Interviewer: How does an 88-residue minibinder grip a site where exposed aromatic rings sit among acidic side chains? The target is an ASCH domain-containing protein from Cohaesibacter.

Target sequence: MTKLTAATQAFFDAYLDTLSLQQREAMACRHVAADYFCADEVNANLCADLVLRDEKRASCGLAYWVDSGQERMPQVGDLLIVQNWNRNPVALVELIAVDRLPFRAIDADFAAAEGEGDKSYTWWRAVHWDFFAKEFEEIGGAMRDDVEIITERFRRLWPAA

Starting binder: EAGYGGSKRRIFLAIIILQKAFEKAKKASPEEASKIKERALKRLRELGYEKDKLLLEDIKEEIKKQFKDDKEAQKFMIDILEELEKEN

In silico complex, binder last:
């Protein structure tokens, strides 16, 4: 889990091979992880494709995962190798903004940046409310408008535009 | 559906489900413990865990790490995951 598979490492190395020595050295110091988005095959594959098309430029999750100590707090400059459901690498992204805010404070600009569905706030809010409510069914508590969310905005580094 | 989930959170979520089941089963009669196991199995199935064989192996490895000093918890949780795997 903390280790990249051979295919994912090869994908990252292909990106690094396009860089100057100075750029490569800068990238070598970054935190890098690999994962898919969402929690099911259809949505994970859809989201990976949206990232590849530059339509998905953001993501978010419950602050619970950081606050409980299970995940590291994301930082600007972090690298994510976005995978499909079968763990094949699709795109490399770099975090360019990280925020923590209540769910009700997330706005239409962020919903459009997430790039999912019809990109509207109404669609985004309904879908994310349902997703987080399902997580709360297991972690305890309940979804509410003041639940803290960590938002991330990112740009695609690879494949190149 | 949409949003940031990922395999890592699915591992943690499965362990939360299994640990809650274990803690309830410890306090229960054998008949009640069996029903608690069945409910946990059903919940994991509802969340699609049977469809991701690579993830099931990762969950088992994480259980072995987190509960290395609690053999009873390990067995309870891993038995449920192995039952889930039998579904094809």

Designer: It starts with its N-terminal loop near the target's Cys38 and its first helix across Trp65 and Glu138. Three-letter names here denote target residues; binder residues are spelled out. All structures and outcomes are model predictions, which real binding may not follow.

Interviewer: Take arginine 10 to methionine, leucine 13 to tyrosine and lysine 20 to histidine. In that helix, they respectively hydrogen-bond to Tyr36, touch Trp65 and Glu138, and salt-bridge Glu138.

Designer: Predicted binding is much weaker. Tyrosine gains a hydrogen bond to Glu135, but methionine loses Tyr36 and histidine only grazes Glu138. Those polar losses probably outweigh the gain.

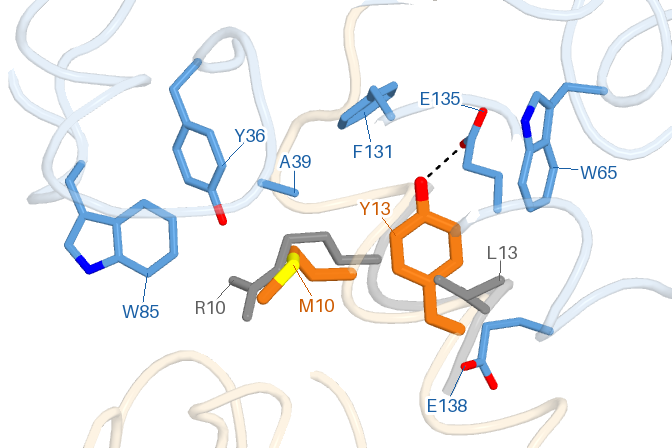
Leucine 13 to tyrosine and arginine 10 to methionine near Trp65 and Tyr36, with old side chains gray, new ones orange and target residues blue. Only one of the repeated predictions is pictured each time, with dashes for its possible hydrogen bonds; only those that persist from model to model count as bonds in the text.

Interviewer: What about arginine 9 to glutamate, isoleucine 11 to valine and lysine 20 to glycine? The arginine pairs with Glu71, the lysine with Glu138; isoleucine has no steady contact.

Designer: The variant ranks lower. Both salt bridges vanish, and glutamate sits near Glu71 and Glu135, where repulsion is likely.

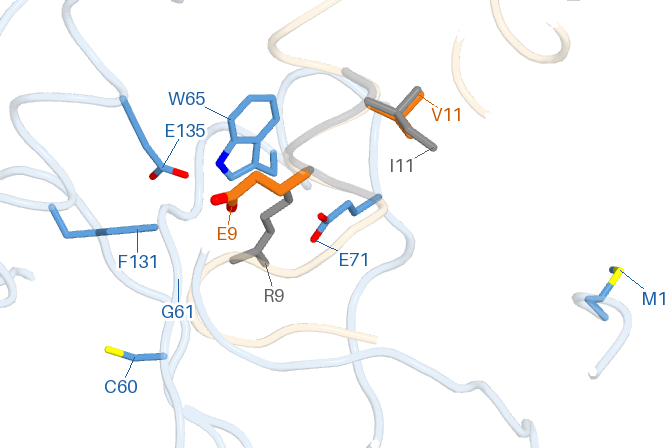
Arginine 9 to glutamate and isoleucine 11 to valine, with Trp65, Glu71 and Glu135.

Interviewer: And arginine 10 to lysine, isoleucine 16 to methionine and leucine 55 to aspartate? Arginine bonds to Tyr36, isoleucine meets Trp65, Glu138 and Ile139, and leucine, in the third helix, brushes Tyr36 and Arg87.

Designer: It comes out far behind in the prediction. Aspartate pairs with Arg87, but methionine keeps only Ile139, and lysine 20 loses its salt bridge. Loosening the first helix may be the cost.

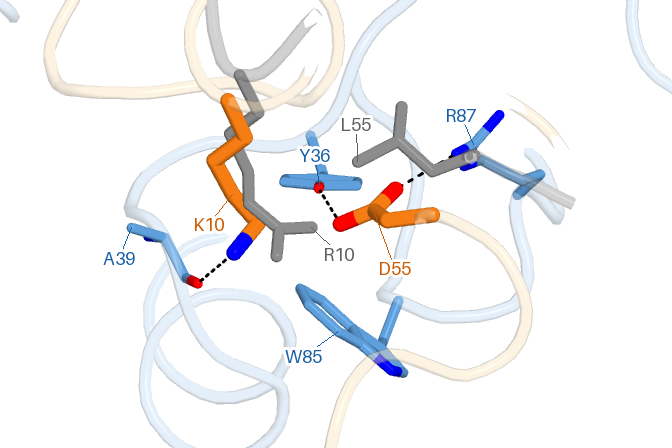
Arginine 10 to lysine and leucine 55 to aspartate, with Tyr36, Ala39 and Arg87.

Interviewer: Consider glutamate 1 to tryptophan and arginine 9 to leucine, which start against Asn43 and Glu71 respectively.

Designer: The ranking is about level, so the parent sequence stays. The binder shifts, tryptophan finding Leu80, Val93 and Phe154, and leucine meeting Trp65 and Phe131. Hydrophobic contact may offset the lost salt bridge.

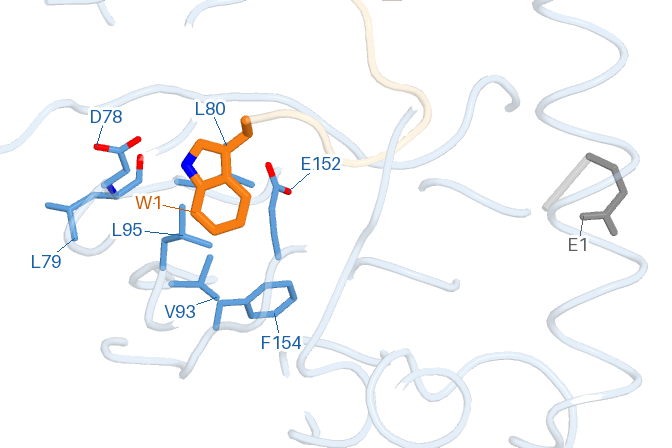
Glutamate 1 to tryptophan near Leu80 and Phe154, the old binder overlaid on the new pose.

Interviewer: Suppose we combine alanine 2 to phenylalanine, glycine 6 to aspartate and arginine 9 to glutamate. Alanine touches Glu116 and Trp123, glycine's backbone bonds to Cys38, and arginine pairs with Glu71.

Designer: That is predicted to diminish binding. Phenylalanine makes little contact, while aspartate approaches Asp35 and both new acids lie near Glu71, again suggesting repulsion.

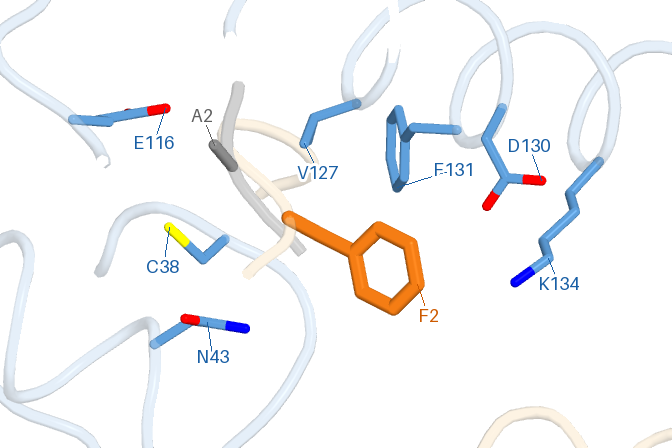
Alanine 2 to phenylalanine, with Cys38, Asn43 and Val127.

Interviewer: How about glycine 5 to leucine, glycine 6 to threonine and lysine 20 to glycine? The first skims Cys38 and Phe131, the second bonds to Cys38, and lysine holds Glu138.

Designer: Predicted binding is weaker. Leucine takes over the Cys38 backbone bond, but threonine contributes little and position 20 lets go of Glu138, a plausible cause.

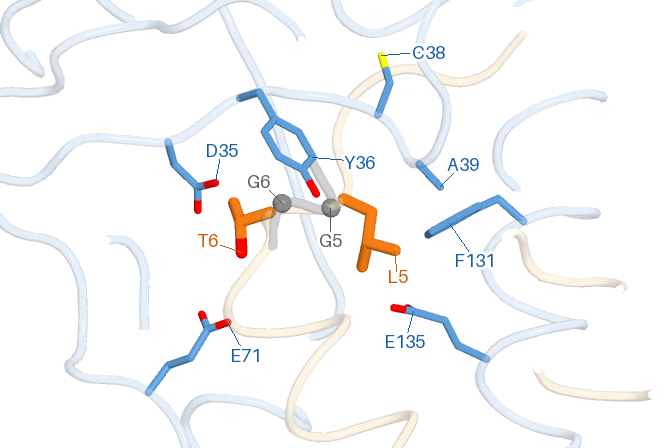
Glycine 5 to leucine and glycine 6 to threonine, with Asp35, Cys38 and Phe131.

Interviewer: Take glutamate 1 to glutamine, alanine 2 to glycine and leucine 13 to glutamine. They rest on Asn43, on Glu116 and Trp123, and on Trp65 and Glu138, respectively.

Designer: This ranks lower. Glycine bonds to Glu116, but glutamine 13 hardly reaches Trp65, and lysine 20's salt bridge goes. A polar amide probably covers that ring less well than leucine.

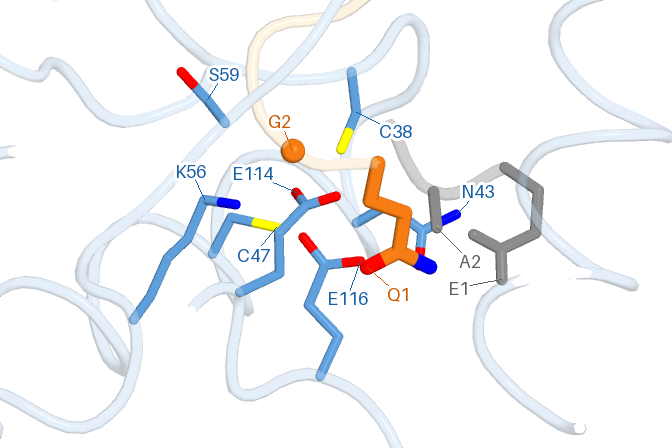
Glutamate 1 to glutamine and alanine 2 to glycine near Asn43 and Glu116, the old binder overlaid on the new pose.

Interviewer: What of glutamate 1 to tyrosine and alanine 2 to valine, at those same contacts?

Designer: Predicted binding is essentially unchanged. Tyrosine lies against Asn43, Leu46 and Trp123, valine against Cys38 and Phe131. The tip seems to trade one resting place for another.

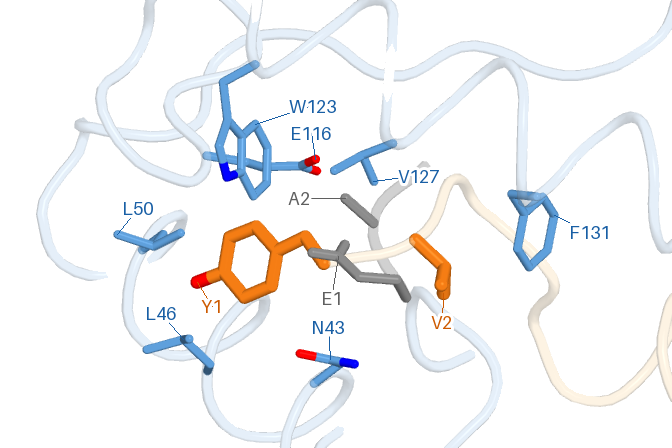
Glutamate 1 to tyrosine and alanine 2 to valine, with Leu46, Trp123 and Phe131.

Interviewer: And glutamate 1 to serine, tyrosine 4 to methionine and leucine 47 to histidine? Glutamate touches Asn43, tyrosine contacts Phe37, Ser59 and Cys60, and leucine, in the second helix, has no steady partner.

Designer: It comes out ahead in the prediction and becomes the parent sequence. Serine and methionine make only glancing contact, while histidine meets Lys134 and hydrogen-bonds to Glu138. That added polar partner may explain the gain, though no variant isolates it.

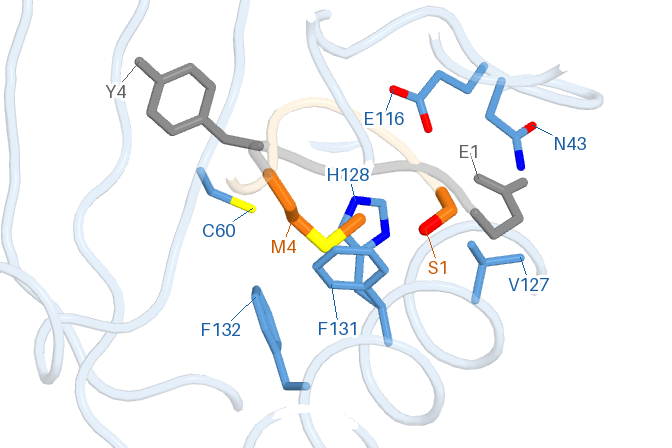
Tyrosine 4 to methionine and glutamate 1 to serine, with Asn43, Cys60 and Phe131.

Interviewer: From there, glycine 6 to leucine and phenylalanine 12 to leucine? Glycine now just skirts Asp35 through Cys38; phenylalanine, in the first helix, covers Trp65 and Gln70.

Designer: Predicted binding is stronger, and both edits join the parent sequence. Leucine 12 keeps those partners, while leucine 6 nestles against Asp35, Phe37 and Leu80. The pose shifts: glycine 5 and serine 7 form backbone bonds to Cys38 and Tyr36, and lysine 8 pairs with Glu71, though arginine 10 leaves Tyr36. Covering the hydrophobic patch plausibly seats the loop.

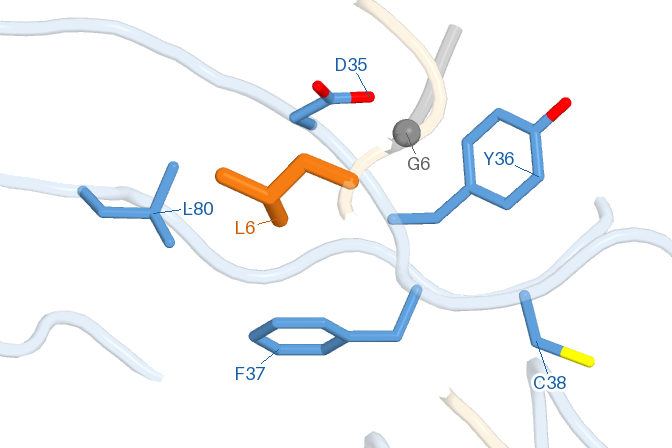
Glycine 6 to leucine, with Asp35, Phe37 and Leu80.

Interviewer: What about lysine 8 to asparagine and arginine 10 to glutamine? Lysine engages Asp35 and Glu71; arginine touches Ala39.

Designer: The variant ranks lower. Glutamine keeps Ala39, but short, neutral asparagine loses Glu71. The binder moves and glycine 5's Cys38 bond breaks; both losses probably matter.

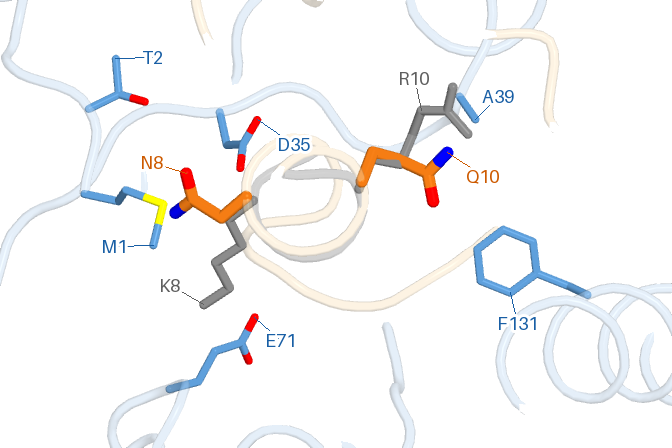
Lysine 8 to asparagine and arginine 10 to glutamine, with Asp35, Ala39 and Glu71.

Interviewer: Consider serine 1 to aspartate and serine 7 to isoleucine. The first's backbone bonds to Asn43; the second bonds to Asp35 and Tyr36.

Designer: These are predicted to diminish binding. Aspartate lands near the like-charged Glu116, and isoleucine lacks the hydroxyl that bonded to Asp35. Either might drive the accompanying shift, which costs glycine 5 its Cys38 bond.

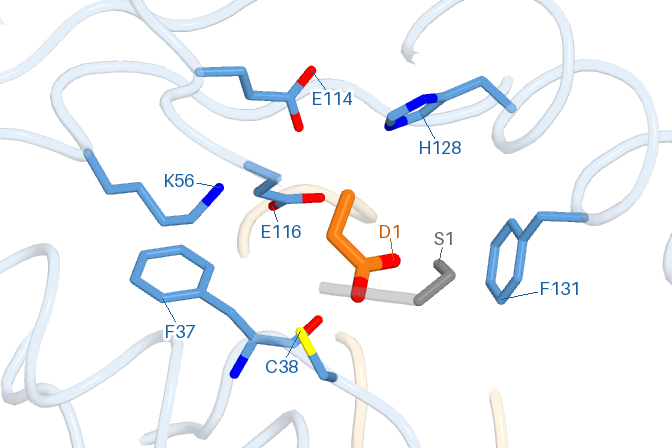
Serine 1 to aspartate near Glu116 and His128, the old binder overlaid on the new pose.

Interviewer: And leucine 12 to tyrosine, against Trp65 and Gln70, with leucine 54 to isoleucine, against Arg87?

Designer: It ranks about the same, leaving the parent sequence in place. Both keep their partners, and tyrosine bonds to Gln70's backbone without evident benefit. These positions seem tolerant.

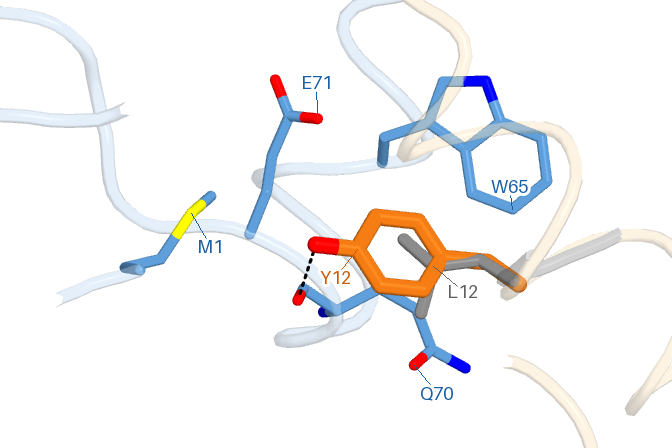
Leucine 12 to tyrosine, with Trp65, Gln70 and Glu71.

Interviewer: Take lysine 8 to glutamine, isoleucine 16 to leucine and aspartate 52 to glutamate. Lysine pairs with Glu71, isoleucine touches Trp65 and Glu138, and aspartate, in a loop, pairs with Arg87.

Designer: It falls behind in the prediction. Both salt bridges disappear, and leucine trades Trp65 for Ile139. Even conservative swaps apparently upset the fit.

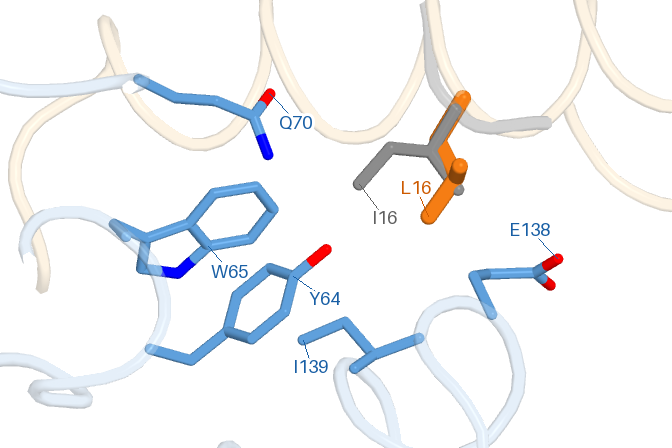
Isoleucine 16 to leucine, with Trp65, Glu138 and Ile139.

Interviewer: How about methionine 4 to histidine and serine 7 to aspartate? Methionine now lies on Val127, His128 and Phe131; serine bonds to Asp35 and Tyr36.

Designer: Predicted binding is far weaker. Histidine moves to Phe37 and Leu80, and leucine 6 loses Leu80. Aspartate gains Arg87 but abandons Asp35, and the binder's Cys38 bond and lysine 8 salt bridge go. The loop appears unseated.

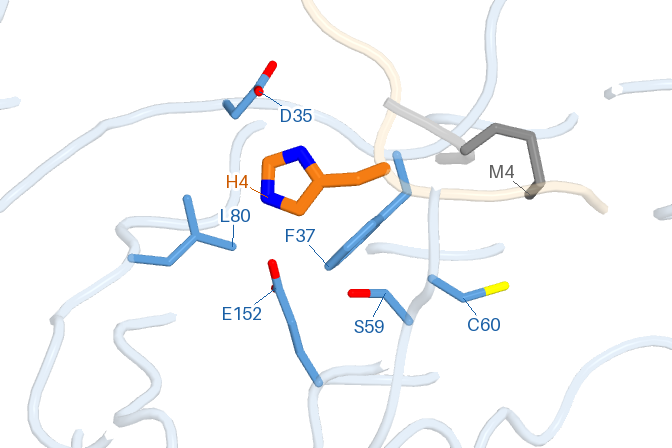
Methionine 4 to histidine near Phe37 and Leu80, the old binder overlaid on the new pose.

Interviewer: Which design ranks highest overall?

Designer: The one carrying serine 1, methionine 4, leucine 6, leucine 12 and histidine 47. It outranks the start, with a confidently predicted interface.

Final binder: SAGMGLSKRRILLAIIILQKAFEKAKKASPEEASKIKERALKRLREHGYEKDKLLLEDIKEEIKKQFKDDKEAQKFMIDILEELEKEN

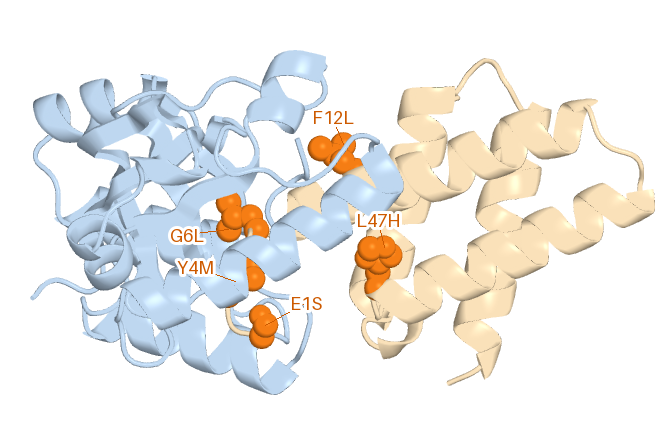
The final complex, target pale blue and binder pale orange, with side chains that differ from the start as orange spheres.

Interviewer: So what does this target want?

Designer: Edits came in groups, so individual roles are inferred. The predictions favor hydrophobic side chains on its rings: methionine 4 on Phe131, leucine 6 on Phe37, and leucine 13 and isoleucine 16 on Trp65. They favor backbone bonds to Cys38 and Tyr36, with serine 7's hydroxyl on Asp35. Charged groups want partners: lysine 8 and arginine 9 for Glu71, lysine 20, arginine 43 and histidine 47 for Glu138, and aspartate 52 for Arg87. Positions 1, 2 and 12 allow some variety. Avoid acids at 6, 7 and 9, and losing the positive charge at 8 or 20.